# Recognition of archaeal Rpo5 by a nanobody

One face of Rpo5, a subunit of archaeal DNA-directed RNA polymerase, posed a mixed chemical problem. A nonpolar helical patch lay beside a strand bearing opposite charges, so a binder had to cover hydrocarbon while accommodating polar groups.

Target sequence: MAAKKEFDIFTHELVPEHRILSEEEKEELLRKYRIKISQLPQIKASDPAVVALGAKPGDVLEIKRKSPTAGYYYYYRLVVED

Starting nanobody: QVQLVETGGGLVQPGGSLRLSCTASGFTVRDAYMNWVRQAPGKGLEWLSGITEGGGSTSYADSVKGRFTISRDNAKNTLYLQMNSLQPDDTAVYFCARFNVYEEYGSRRLRIYWGQGTQVTVSS

A model of the two together, with the target as the first chain:
């Protein structure tokens, strides 16, 4: 199992792609899922992806990952202060 | 195909040193924004150090400044992290990462290419 786990990690690229949603996209996301922004999973402003992207607290990131069967899988995180 | 492979992890006593290596394929390390990131047991990701495209600038998190040194060997297409004065708090899985920032369809995007990670354990 260790070798399979290492192989899975090694091949997971699977390169997640991050971007900052526009204000319009953020509003649409919240409306589509009928949630408040505070209900999104969070990511700290100090996170290396946040810093590299230039995102600030209040921004929502869209994270795109490849799915083995469905093409791509998207999930969202709210940038928050440390 | 982009690949990053970390080596050099292991068990070391407090106060000891290790040098991690990250060998890249599918792109040229010299032209990339390369980074080291670690994850301690039960904790989130912690960025440690980065070296900019062309190697003009290096930067470090306060937690490792003065103890860790990022460098690269362009001939071997390899990134390094020299870690000195290691303490138990430095125990973690260490990842090499290429941070690729670009614009596409008017949107700023970040794609991160990760290595598999290498375990560093600092214990007496």
């Amino acid at each position: 199992m260790a070798a399979k786990k290492e192989f899975d990690i090694f091949t997971h690229e699977l390169v997640p792609e991050h971007r900052i949603l526009s204000e319009e996209e953020k509003e649409e996301l919240l409306r589509k899922y009928r949630i408040k922004i505070s209900q999104l999973p969070q990511i700290k402003a100090s996170d290396p992806a946040v810093v590299a992207l230039g995102a600030k607290p209040g921004d929502v990131l869209e994270i795109k990952r490849k799915s083995p069967t469905a093409g791509y899988y998207y999930y969202y995180r709210l940038v928050v202060e440390d | 195909q982009v690949q990053l492979v970390e080596t050099g992890g292991g068990l070391v006593q407090p106060g000891g040193s290790l040098r991690l290596s990250c060998t890249a394929s599918g792109f040229t390390v010299r032209d990339a924004y390369m980074n080291w990131v670690r994850q301690a047991p039960g904790k989130g990701l912690e960025w440690l150090s980065g070296i900019t495209e062309g190697g003009g600038s290096t930067s470090y998190a306060d937690s490792v400044k003065g103890r860790f040194t990022i460098s690269r060997d362009n001939a071997k297409n390899t990134l390094y992290l020299q870690m000195n004065s290691l303490q138990p708090d430095d125990t973690a899985v260490y990842f090499c990462a290429r941070f690729n920032v670009y614009e596409e369809y008017g949107s700023r995007r970040l794609r991160i290419y990760w290595g598999q990670g290498t375990q560093v354990t600092v214990s007496s």

All structures and outcomes here were computed by a predictive model, not measured. Numbering is sequential along each chain and follows no antibody scheme.

Initially, the binder's framework residues Val37 and Trp47 rested against target Pro48, while its third complementarity-determining region (CDR3) spanned helix and strand. Each round modified the incumbent, the best design up to that point.

## CDR3 and the charged strand

In round 1, R109Y left predicted affinity about the same, and the incumbent stayed. Binder Arg109 had formed a salt bridge with target Glu17 while lying near the like-charged Arg19. Tyrosine may have removed attraction and repulsion together, although its placement was uncertain.

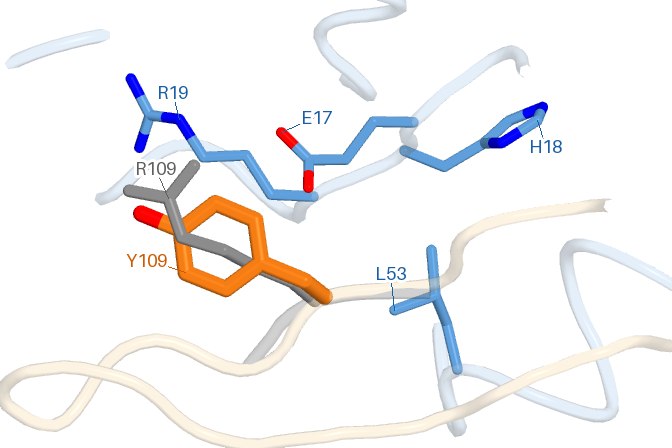
R109Y, with the old side chain gray, the new one orange and target Glu17, His18, Arg19 and Leu53 blue. Here and below, any dashes link polar atoms that lie close in one sampled model; the text counts only contacts that most of the models share.

E104N+L110R+I112M came out behind in the prediction for round 2. Binder Leu110 had nestled among target His18, Ala49, Ala52 and Leu53. A charge there was plausibly costly, but no reliable pose emerged, and the substitutions were not separated.

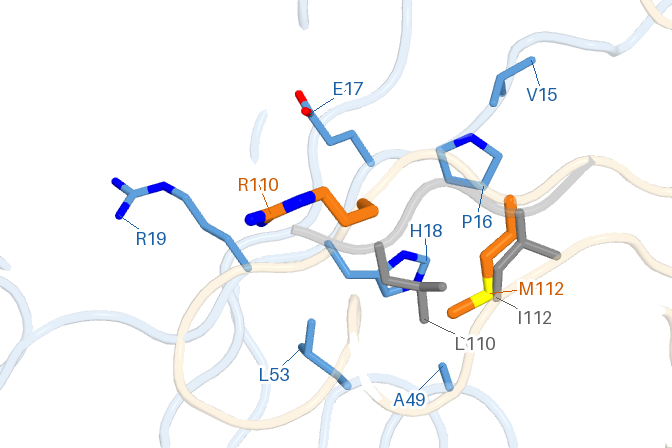
L110R and I112M, overlaid on the earlier pose near target Val15, His18, Ala49 and Leu53.

The calculation disfavored Y102N+R111I+I112L in round 3. Target Glu17 had received a hydrogen bond from binder Tyr102 and a salt bridge from Arg111. The new geometry was unresolved, but short asparagine and nonpolar isoleucine probably served that carboxylate less well.

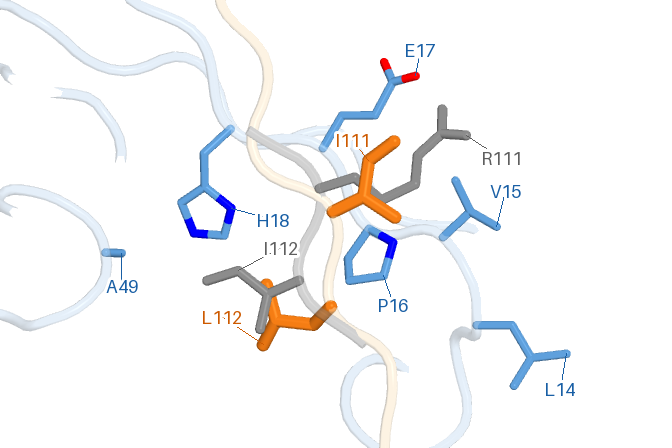
I112L and R111I beside target Val15, Pro16, Glu17 and His18.

With T52D+N100D+E104R in round 4, predicted affinity increased greatly, and the variant became the incumbent. Binder Glu104 had sat near target Glu17, so relief of repulsion was a plausible contribution. However, the pose shifted and none of the new side chains made a steady target contact, leaving the credit unassigned.

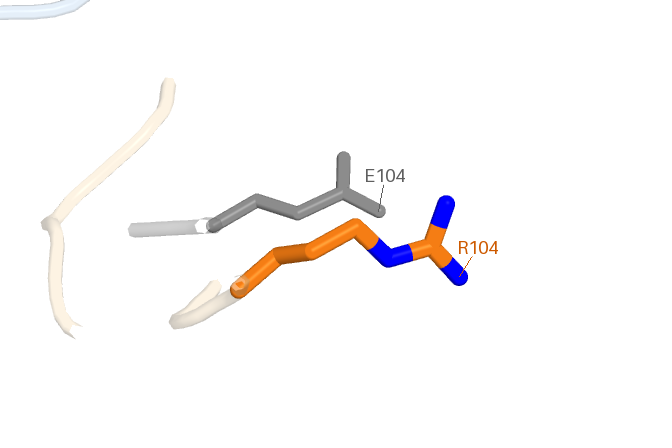
E104R, with the old binder overlaid on the new pose and no target residue near enough to draw.

Round 5's R109W+I112L was predicted to be very harmful. Besides Arg109's salt bridge, the incumbent had a backbone hydrogen bond between binder Ile112 and target Pro16. A bulky indole or altered branching might have disturbed this stretch, but the variant could not be placed reliably.

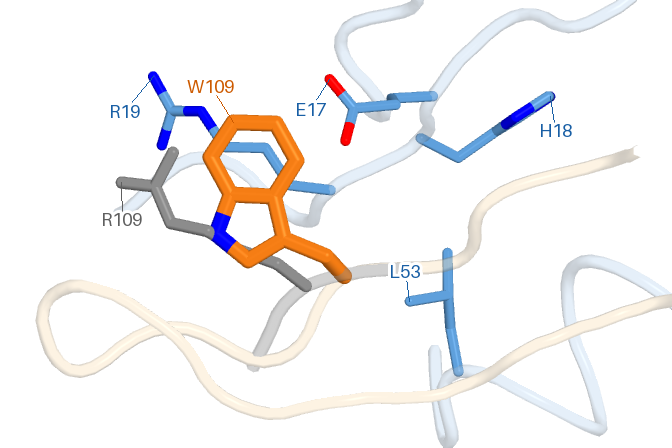
R109W beside target Glu17, His18, Arg19 and Leu53.

## The nonpolar helical patch

For F99I+S107E+Y113F, in round 6, the predicted effect was strongly negative. Binder Phe99 had covered target Phe7, Pro48, Ala49 and Ala52, Tyr113 had leaned on target Val15, and Ser107 had no steady partner. Lost aromatic packing was one possible cause, though no dependable structure showed it.

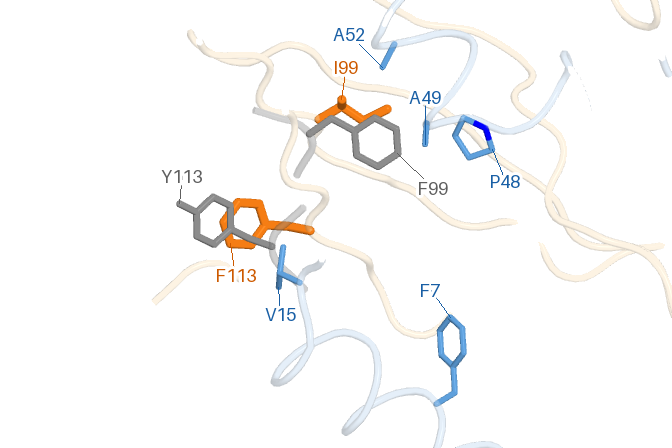
F99I and Y113F near target Phe7, Val15, Pro48 and Ala52.

In round 7, R108T+L110N came out far behind in the prediction, with no settled pose. Binder Arg108 had hydrogen-bonded to the backbone of target Ala52 and Leu53. Threonine probably lacked that reach, while asparagine brought a polar amide to Leu110's largely nonpolar seat.

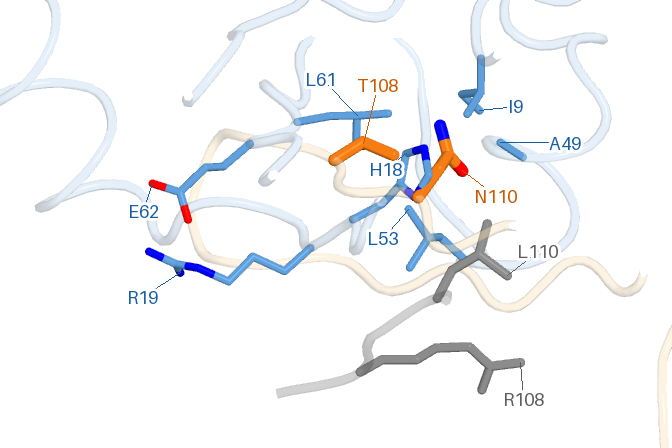
L110N and R108T, overlaid on the earlier pose near target His18, Ala49 and Leu53.

S107Y+R108Y+R111I was strongly disfavored by the calculation in round 8. It removed the binder arginines that had engaged the target's helix backbone and Glu17. The uncharged replacements presumably could not compensate, although their contacts remained undetermined.

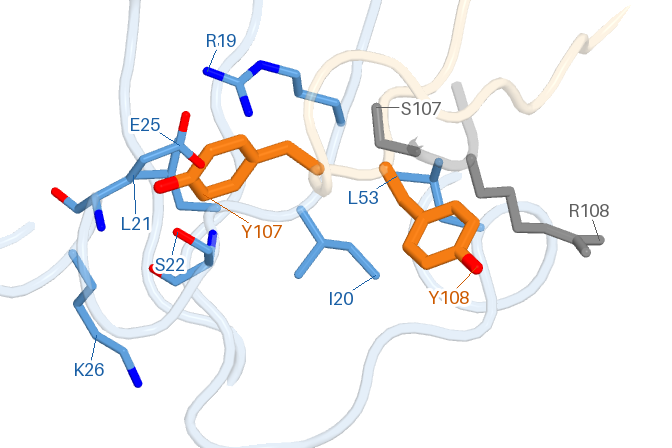
R108Y and S107Y, overlaid on the earlier pose near target Arg19, Ile20, Glu25 and Leu53.

Round 9 tested F99I alone, and predicted affinity decreased sharply. This substitution sufficed to leave the complex without a convincing pose. Isoleucine is also hydrophobic, so the binder apparently needed phenylalanine's broad, flat ring over target Pro48 and the neighboring alanines.

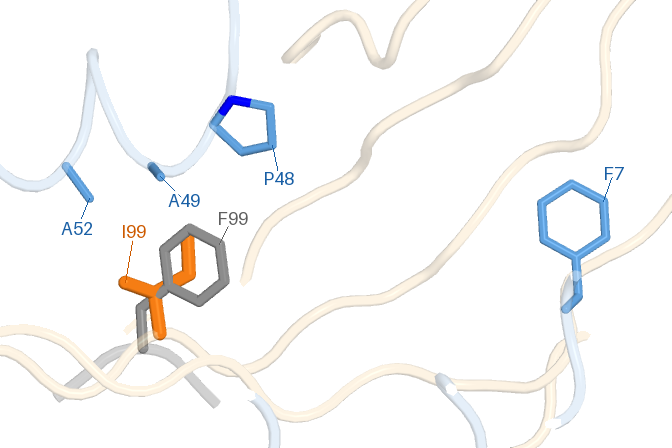
F99I against target Phe7, Pro48, Ala49 and Ala52.

F99W+R108W+L110F, in round 10, was predicted to be very harmful. All the original binder residues had engaged the target helix around Ala52. Larger rings may have crowded it, and Arg108's hydrogen-bonding guanidinium was gone, but the model offered no firm arrangement.

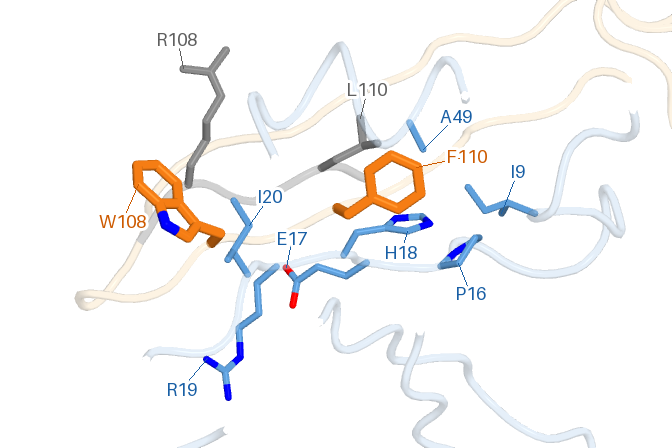
L110F and R108W, overlaid on the earlier pose near target His18, Arg19 and Ala49.

Round 11 brought N35Y+L110F+R111A, with a strongly negative predicted effect. Binder Asn35, in CDR1, had only grazed target Pro48. Added bulk there or at position 110 could have interfered, as could alanine's inability to reach target Val15 and Glu17. The pose was too uncertain to distinguish these causes.

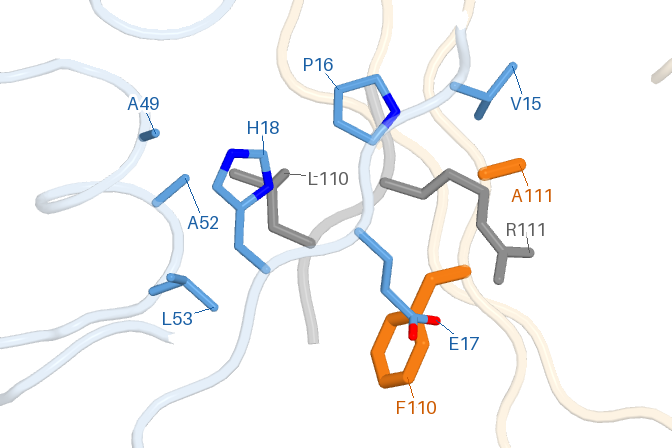
L110F and R111A, overlaid on the earlier pose near target Val15, Glu17, His18 and Leu53.

The prediction put G54D+F99V far behind in round 12 and gave no trustworthy pose. Binder Gly54, in CDR2, had made no lasting target contact. Valine probably covered the target's Pro48 patch poorly, as inferred for isoleucine, although the aspartate might also have contributed.

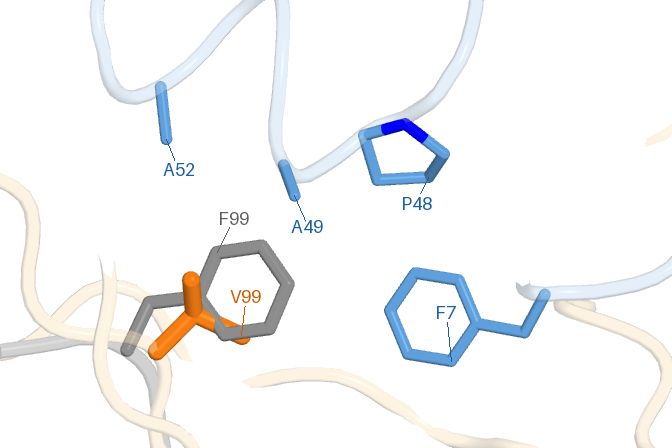
F99V, overlaid on the earlier pose against target Phe7, Pro48, Ala49 and Ala52.

## The target's His12 edge and adjoining strand

In round 13, R111K+Y113R was strongly favored by the calculation and became the incumbent. Binder Lys111 gave up arginine's salt bridge but lay against target His12, Val15 and Glu17 and hydrogen-bonded to the His12 backbone. Binder Arg113, replacing a ring that had rested on Val15, also hydrogen-bonded to His12. Long, flexible donors apparently suited this edge, though neither was tested alone.

The pose shifted too. Framework Val37 and Leu45 gained contact with target Pro48, and the backbone of binder Trp47 paired with that of target Ser46. In exchange, binder Val101 left target Ala52, and the hydrogen bonds from Arg108 to target Leu53 and from Ile112 to target Pro16 disappeared.

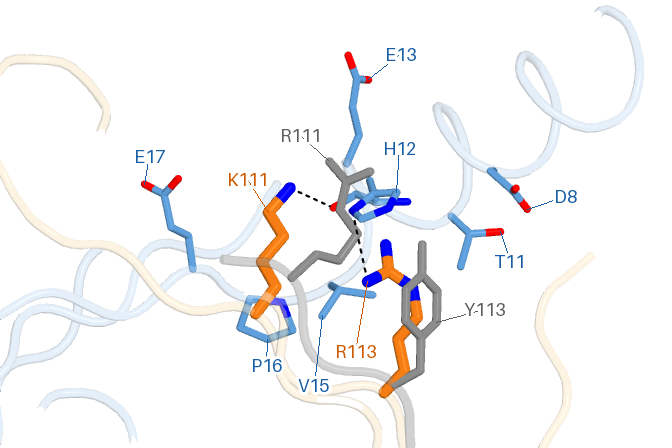
R111K and Y113R near target His12, Val15 and Glu17, with the old binder overlaid on the new pose.

Predicted affinity decreased steeply with round 14's F99N+R109K+L110V. Lysine preserved the charge facing target Glu17, but the other substitutions withdrew hydrocarbon from the helical patch. Poorer packing was a reasonable inference, although the new contacts could not be established.

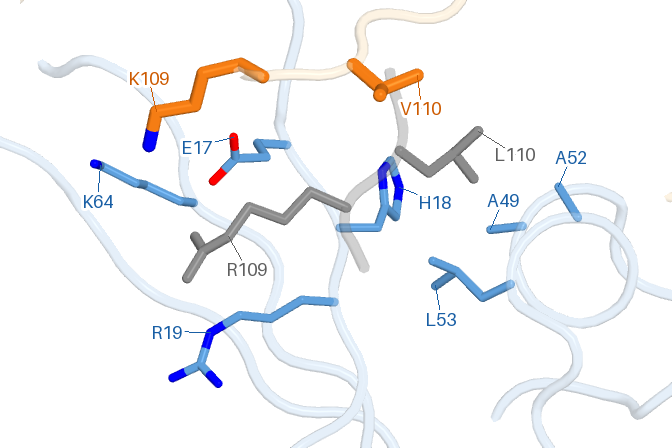
L110V and R109K, overlaid on the earlier pose near target Glu17, His18, Ala52 and Leu53.

Y102F+R109L+L110F came out far behind in the prediction for round 15. It deleted the binder hydroxyl and guanidinium that had engaged target Glu17, and enlarged the side chain beside target His18. Either kind of change might have accounted for the ill-defined pose.

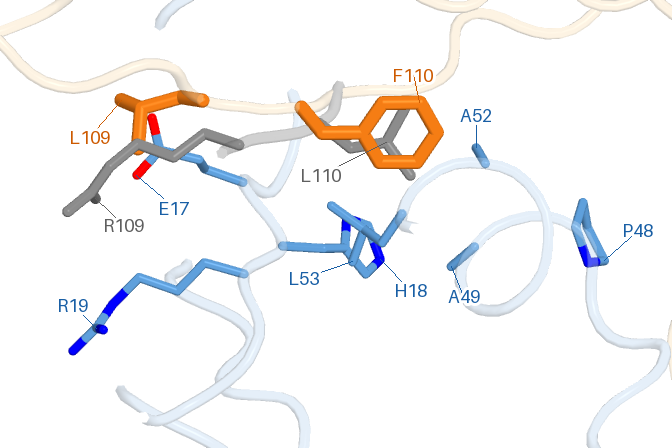
L110F and R109L, overlaid on the earlier pose near target Glu17, His18, Arg19 and Ala49.

## CDR2 and the CDR3 arginines

In round 16, G55D was predicted to be helpful and was carried forward. Neither glycine nor aspartate at this CDR2 position touched the target steadily, and binder Ile112 lost its packing against target Ala49. The contacts did not explain the gain.

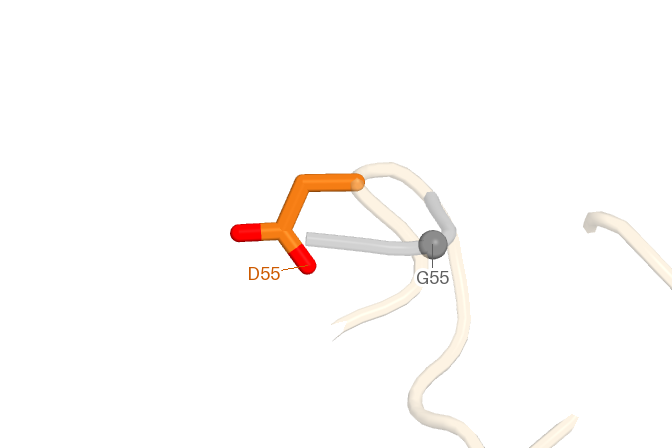
G55D, with no target residue close enough to be shown.

The calculation strongly disfavored R108W+R109Q in round 17. Binder Arg108 had hydrogen-bonded to the backbone of target Ala52 and lain along Leu53, while Arg109 had paired with target Glu17. No clear pose resulted. Because R109Y had been tolerated, position 108 was the likelier cause, although that comparison involved a different replacement and an earlier design.

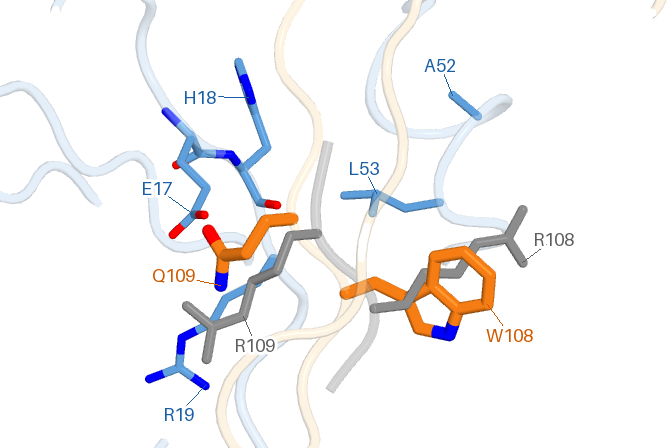
R108W and R109Q, overlaid on the earlier pose near target Glu17, Arg19, Ala52 and Leu53.

## The whole interface

The best design was that of round 16, carrying T52D+G55D+N100D+E104R+R111K+Y113R. It came out far ahead of the start in the prediction, with a confidently modelled interface.

Final sequence: QVQLVETGGGLVQPGGSLRLSCTASGFTVRDAYMNWVRQAPGKGLEWLSGIDEGDGSTSYADSVKGRFTISRDNAKNTLYLQMNSLQPDDTAVYFCARFDVYERYGSRRLKIRWGQGTQVTVSS

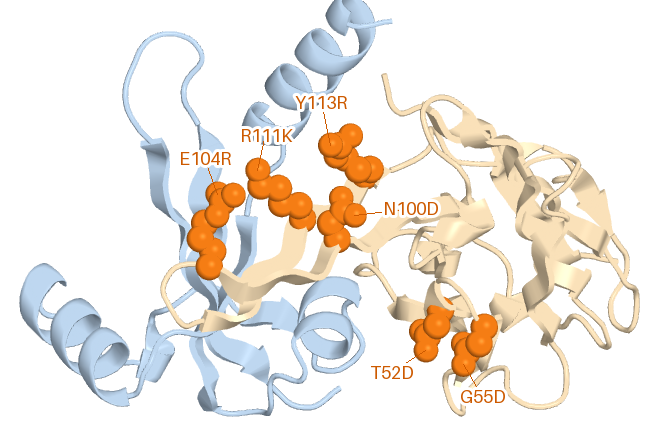
The final complex, with the target pale blue, the binder pale orange and side chains differing from the start as orange spheres.

The predictions favored a closely fitted nonpolar center. Binder Phe99 covered target Pro48 and Ala52, with framework Val37, Leu45, Trp47 and Trp114 also meeting the proline. Binder Leu110 lay between helix and strand, its backbone paired with target His18. The case for phenylalanine was direct, whereas leucine's rested on combined substitutions, all disfavored.

Around that center, the favored designs used long hydrogen-bond donors: Tyr102 and Arg109 toward target Glu17, Arg108 toward the helix backbone, and Lys111 and Arg113 at target His12. Of these, Arg109 appeared replaceable, at least by tyrosine in the starting design. The calculations argued against smaller side chains at binder position 99 and, less directly, against changing the size or polarity of Leu110, removing Arg108, placing a nonpolar residue at 111, or keeping an acid at 104 near target Glu17.